The surface this nanobody covers on an eCIS core domain-containing protein from Actinoplanes nipponensis is a loop with an exposed backbone, flanked by helices carrying aromatic, aliphatic and charged side chains. All structures and effects described here come from computation, and none has been measured.

The target sequence is: MRTNRDVLDHGPGTPMTLENVQAIAGRMGIDLRDVDVVIITDPEEIRYLDHMDAGAYTPSELHGAQIRLGPASFADEESLAATIAHEHTHVRQQRDGEHLSRPLRELEDTAYASEGPALERLRDNQP

The starting nanobody is: QVQLQESGGGLVQAGGSLRLSCTYSGQTFSSLAMGWFRQAPGKERETVATIILGSGSTQYADAVKGRFTISRDNAKDTVYLEMNSLKPEDTAVYYCASEGLFGSGLALLNWGQGTQVTVSS

Folding the sequences together gives this model.
């Protein structure tokens, strides 16, 4: 898997822009209008993510509804799409308070389960 | 397991100052953000101030803007809250929290045990 550092050093496979994120989300039927999407540029945050083997995350409720995307999320279009679906599932779980009572493994399993159907919608809605 | 240790709380007269400290101990430091929160008796816990790892970006509750300052010493994994011009309504238990990934892409807060701040008239 490409790390955040690797994508920074050798280039992304899909544009690292909010416009591209919105377009990919739209093709999957995912509404990000009430989610603050941040593309991570801070080197310390990038080192942290690579230490954790993460390409993206949903921050705690401290930050409102937010998704933070590291460079690794932009390795290619389908990686970005799967990541958006995964993290948007976490945003919904956080809004519903599921993170306060459900095991982390179950929350993660649900987020992973969202990726396949989202990728099918992406492929069906080719530009 | 990450442990957070708050210190610096106490009793102070209105108009006075206190400095709270929160140090990380335990496993390797891996906080994305840190913050101070407070809870007065019978009230909900509220955000006081936050600071983002790396950028140093800060945010403050309206009630404390201009009076409180959050800062972080990255070398010491310590977060400070400088509280000036204290008012009786600042009386609360103050909690430190750190945000990190703990086995998923969903970040969670790890909380300290709290330190009491009491501001008398």

Numbering runs sequentially along each chain, with no antibody scheme. At the start, the binder's CDR3 lies along the target loop: G105 and A107 pair backbones with target T58, and E99 hydrogen-bonds to target S60 and H63. Binder L32 and L101 rest against target Y48 and Y57, while binder F37 and L109 cover target L62. Every change is made in the binder, on the best design so far.

The first round combines E99→V and G105→A, and the predicted effect is strongly negative. The variant cannot be placed reliably, so only the old contacts guide us. Valine cannot make the glutamate's hydrogen bonds to target S60 and H63, a plausible cost, although the alanine beside target T58 may contribute too.

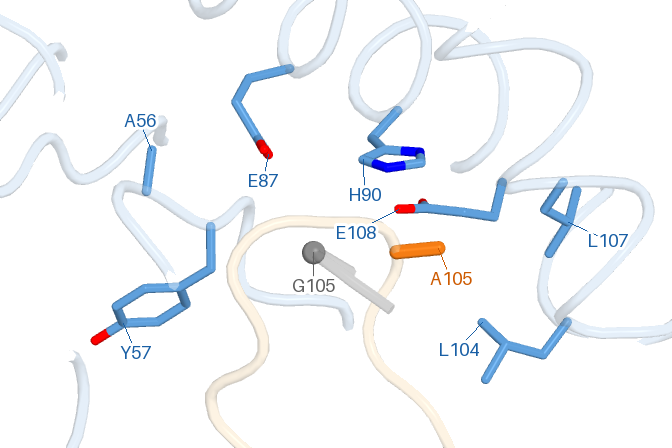
Binder G105→A near target Y57, E87 and H90, with the old side chain gray, the new one orange and target residues blue. Dashes in these pictures mark polar contacts in a single prediction; the text counts only contacts that most of the models share.

With S30→N and L108→E, the design scores below the start. Again the binding geometry is uncertain. Binder S30 had a backbone hydrogen bond to target Y48, and binder L108 lay against target L104. A charge would be a poor partner for that leucine, but the two changes cannot be separated here.

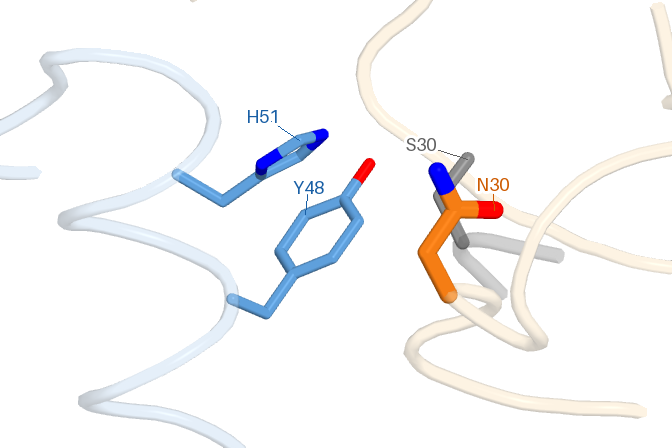
Binder S30→N beside target Y48 and H51.

Next, S30→N is paired with F102→R, and the modelled interface improves. In CDR1, N30 keeps the backbone bond to target Y48 and adds a hydrogen bond to target H51. In CDR3, R102 settles against target L104, which the phenylalanine only grazed. Binder S104 also gains a backbone bond to target H86, while binder L106 comes off target T58. Either change could be responsible, and both are carried forward.

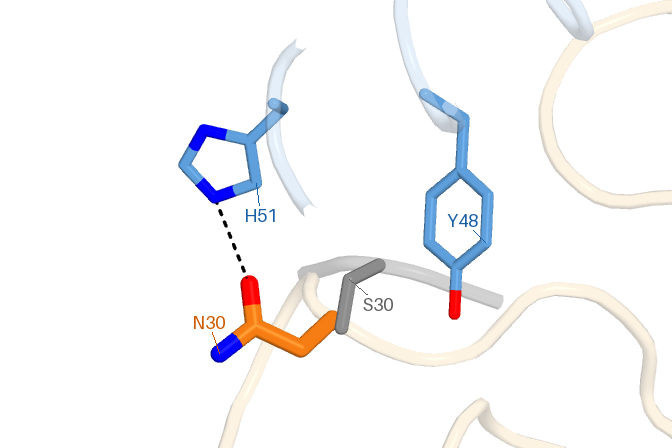
Binder S30→N, shown with Y48 and H51 of the target.

The calculation disfavors L32→W with G100→L. The tryptophan retains target Y48 and Y57, hydrogen-bonds to the latter and reaches target E45, while the new leucine finds no stable partner. But binder L101 and S104 lose their backbone bonds to target Y48 and H86, and binder L108 leaves target H99. The added bulk may buy local contacts at the expense of CDR3's fit.

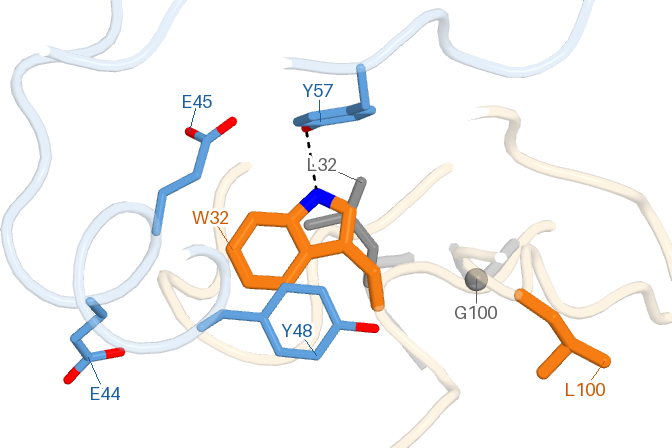
Binder L32→W and G100→L with target E44, E45, Y48 and Y57.

G100→M together with L109→Y is predicted to be harmful. The glycine brushed target Y48, whereas methionine makes no lasting contact. Binder L109 touched target S60 and E61 in the best design so far, and tyrosine keeps only the serine. Both side chains grow without covering anything new.

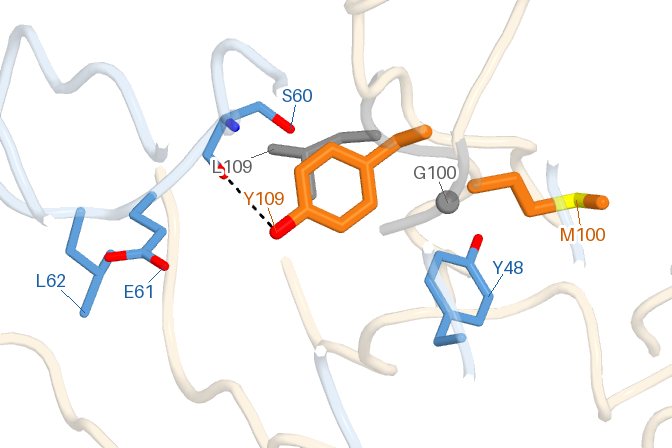
Binder L109→Y and G100→M with target Y48, S60, E61 and L62.

For N30→D and L32→M, the predicted effect is about neutral. Methionine, flexible and hydrophobic, takes over the leucine's contacts with target Y48 and Y57. Aspartate gives up the bonds to target Y48 and H51, and binder T50 loses target L62, which suggests these contacts are not decisive. Neither change is kept.

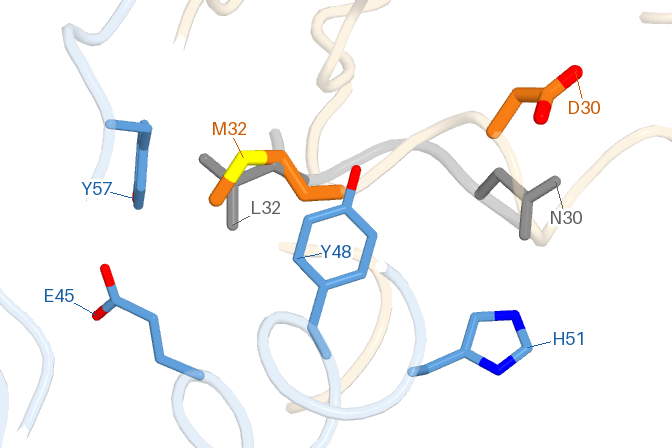
Binder L32→M and N30→D among target E45, Y48, H51 and Y57.

The round with S31→E and L101→Y scores below the best design so far. Binder position 31 skims target Y48 either way. At binder position 101, tyrosine keeps target M52 and Y57 and reaches A54, but loses both the packing and the backbone bond to target Y48. Binder N30, E99 and S104 also lose hydrogen bonds, although binder L106 regains target T58. The rigid ring may fit poorly where leucine sat comfortably.

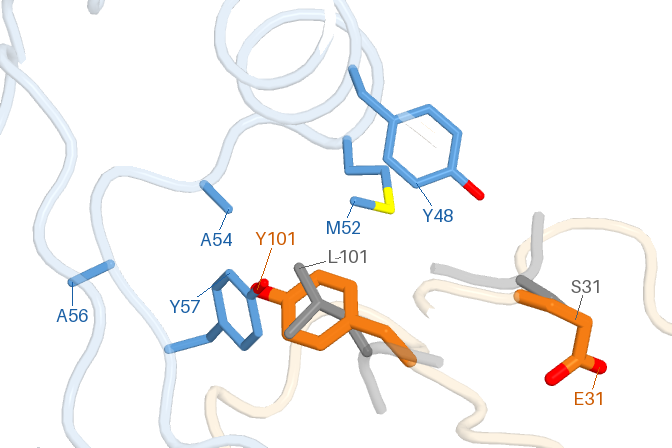
Binder L101→Y and S31→E near target Y48, M52, A54 and Y57.

L32→I and S55→F are predicted to be harmless, with no clear gain. Isoleucine meets target Y48 and Y57 as leucine did. In CDR2, phenylalanine leans on target E44, where serine had only a glancing contact with target D42, and binder T50 slips off target L62. The best design so far stays unchanged.

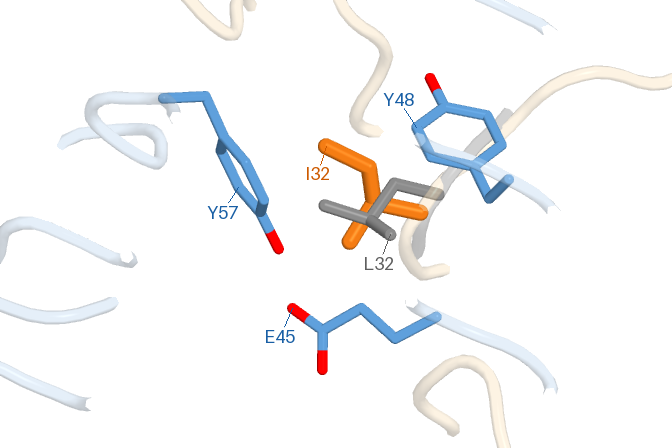
Binder L32→I beside target E45, Y48 and Y57.

When I52→T and G105→R are introduced, the predicted effect is positive. Binder position 52 has no persistent contact before or after. Binder R105 preserves the backbone pairing with target T58 and adds a long side chain that lies against target A54, Y57 and H86, hydrogen-bonds to that histidine, and forms salt bridges with target E87 and E115. Its backbone also bonds to target E108.

Nearby, binder S104 trades its backbone bonds for a side-chain bond to target E108 and replaces binder R102 against target L104, while binder L106 returns to target T58. A positive charge reaching an acidic patch is the likeliest explanation, though the arginine is not tested alone. Both changes are kept.

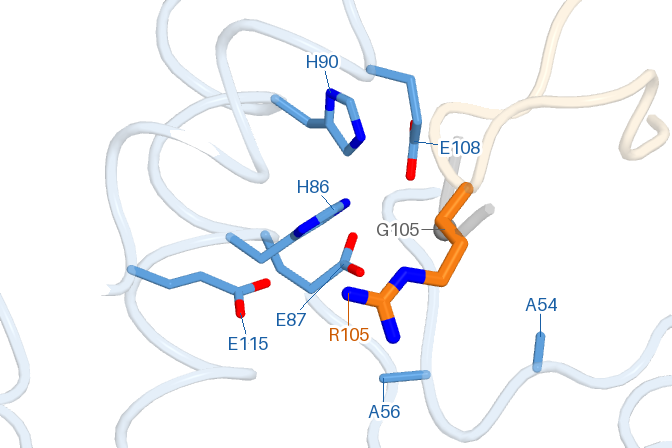
Binder G105→R with target A54, H86, E87, E108 and E115.

The pair S55→G and G103→N is favored by the calculation. Binder position 55 loses its faint contact with target D42, and binder N103 just brushes target E108, where glycine had no steady partner. These contacts do not explain the gain. Both changes join the best design so far.

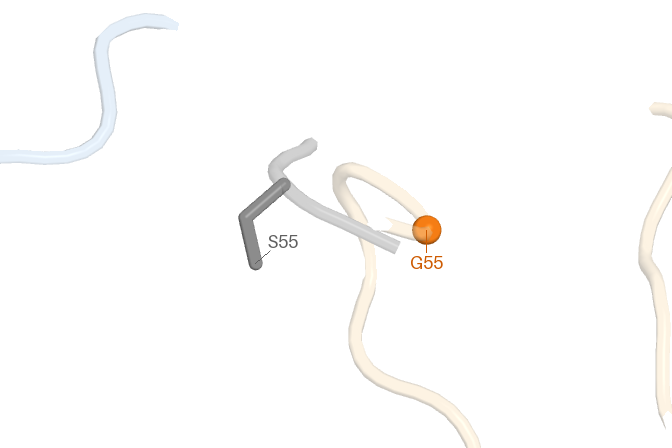
Binder S55→G, with the old binder laid onto the new pose and no target residue close enough to draw.

With G100→W and A107→T, the modelled interface deteriorates sharply. Tryptophan makes as little contact with target Y48 as glycine did. Threonine retains target T58 and P59, adding contact with target Y57 and a bond to the backbone of target S60. However, binder E99 no longer packs against that serine, binder L108 leaves target H99, and binder R105 loses its bond to target H86 while settling against target E87.

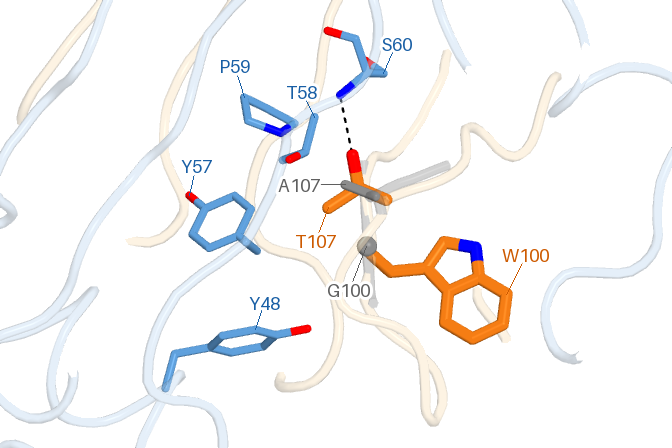
Binder A107→T and G100→W with target Y48 and Y57 through S60.

Pairing A107→T with G56→T has a negative predicted effect. Binder T56 only grazes target D42. Binder T107 makes the same contacts as before, and E99 and R105 suffer the same losses, suggesting that a branched side chain here disturbs its binder neighbors. The larger penalty in the previous round may reflect an additional cost of the tryptophan.

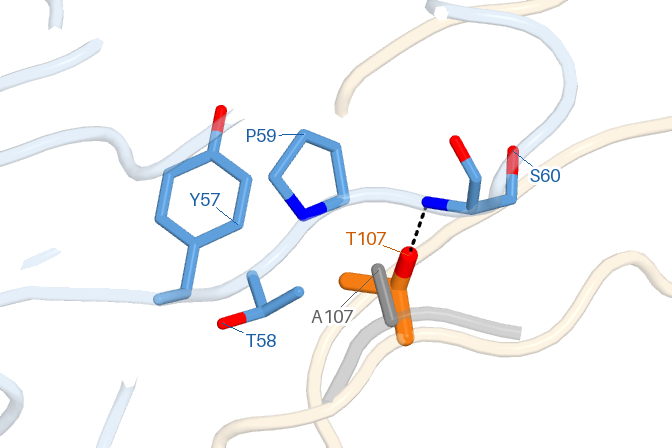
Binder A107→T against target Y57, T58, P59 and S60.

A design carrying N30→S and L32→I scores below the best design so far. By now binder N30 has only a marginal contact with target Y48, and serine restores the backbone bond. Isoleucine keeps target Y48 and Y57. Nothing in these contacts accounts for the decline.

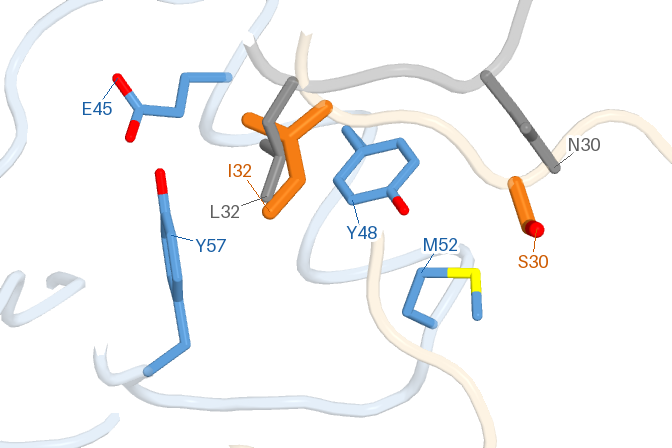
Binder L32→I and N30→S near target E45, Y48, M52 and Y57.

L101→V and R105→H are disfavored by the calculation. Valine retains the leucine's partners. Histidine keeps the backbone bonds to target T58 and E108 and hydrogen-bonds to target A56 and E87, but the salt bridge is gone, along with the bond to target H86 and the contact with target Y57. Binder L108 also loses target H99. A shorter, mostly neutral side chain probably serves this acidic patch less well.

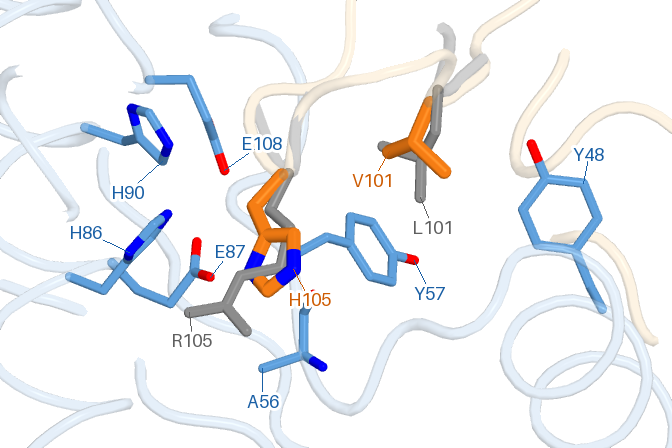
Binder R105→H and L101→V with target Y48, A56, H86, E87 and E108.

The combination of L106→S and L109→Q is predicted to be very harmful. The nanobody adopts a different pose. Binder L106 had rested on target T58 and H90, and binder L109 on target S60 and L62; their polar replacements merely skim target M52 and L104, respectively. One or both leucines apparently help hold CDR3 in register.

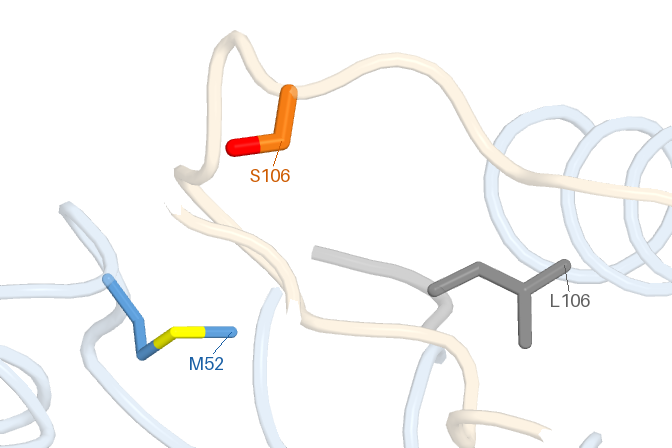
Binder L106→S near target M52, with the old binder laid onto the new pose.

Changing L53→Y and L106→A gives a design that scores far below the best design so far. The pose shifts, and binder position 53 exchanges target E44 for E45 while staying on Y48. Alanine loses target T58 and H90. Binder F37 moves from target L62 to target L100, binder E99 leaves target P59, and binder L101 loses its bond to target Y48. Both rounds that shorten binder L106 move the nanobody, which hints at an anchoring role.

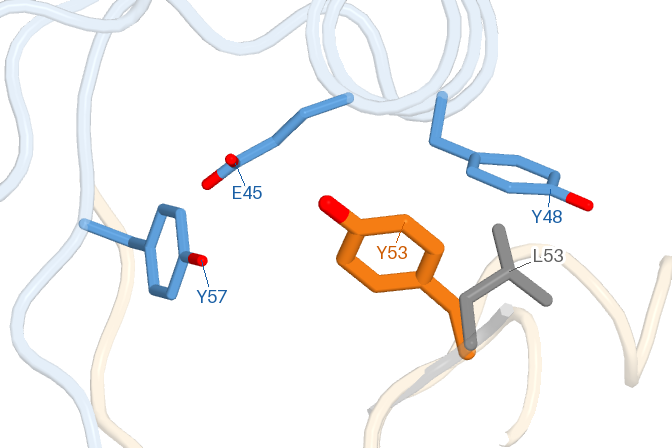
Binder L53→Y with target E45, Y48 and Y57, the old binder superimposed on the new pose.

L53→I with G100→P is strongly disfavored by the calculation. Isoleucine likewise trades target E44 for E45, and proline scarcely meets target Y48. Binder L101 loses target M52, although binder E99 gains packing against target H63. Every replacement of binder G100 has accompanied a decline, so CDR3 may need glycine's small size or backbone freedom there, though each came with another change.

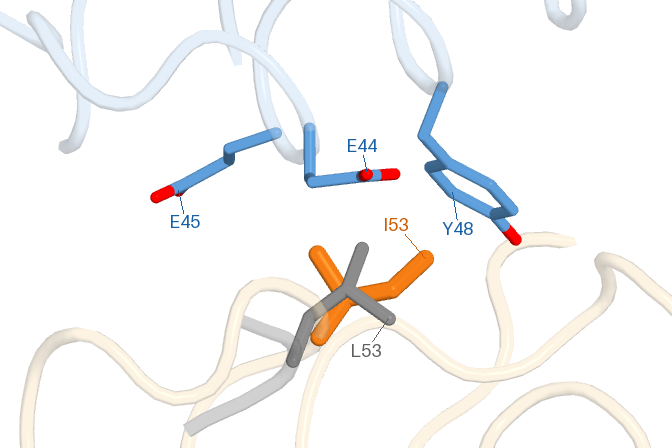
Binder L53→I beside target E44, E45 and Y48.

The best design overall carries S30→N, I52→T, S55→G, F102→R, G103→N and G105→R. It scores far above the start, and its interface is predicted with moderate confidence.

Its sequence is: QVQLQESGGGLVQAGGSLRLSCTYSGQTFNSLAMGWFRQAPGKERETVATITLGGGSTQYADAVKGRFTISRDNAKDTVYLEMNSLKPEDTAVYYCASEGLRNSRLALLNWGQGTQVTVSS

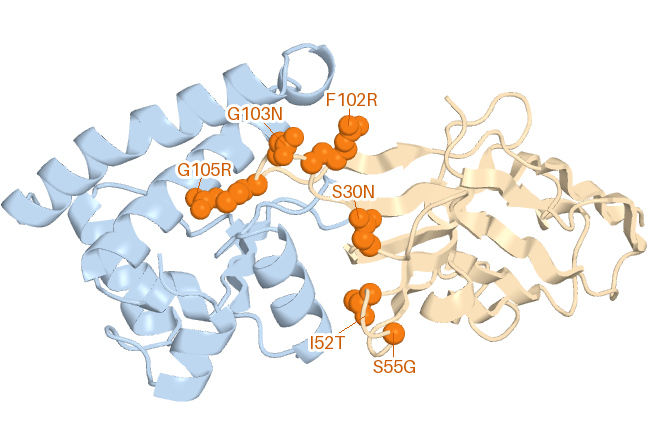
The whole final complex, with the target pale blue, the binder pale orange and side chains that differ from the start as orange spheres.

The predictions favor a binder whose CDR3 pairs backbones with target T58 through positions 105 and 107, with arginine at 105 reaching target H86 and E87. Binder E99 and S104 supply hydrogen bonds to target S60 and E108. Around this polar core, the favored contacts are aliphatic: binder L32, L53 and L101 on the patch around target Y48, binder L106 on target T58 and H90, binder L108 on target H99 and L104, and binder L109 joining framework F37 on target L62. Binder position 32 appears to allow other medium-sized hydrophobic residues in some settings.

Because the changes come in pairs, the cautions about single binder positions are inferences. The calculations favor keeping glycine at 100 and alanine at 107, and avoiding large aromatics at 32, 53 and 101, a hydrophobic replacement for E99, and small or polar substitutes for the leucines at 106, 108 and 109. They favor new contacts mainly when the existing fit of CDR3 along the target loop survives.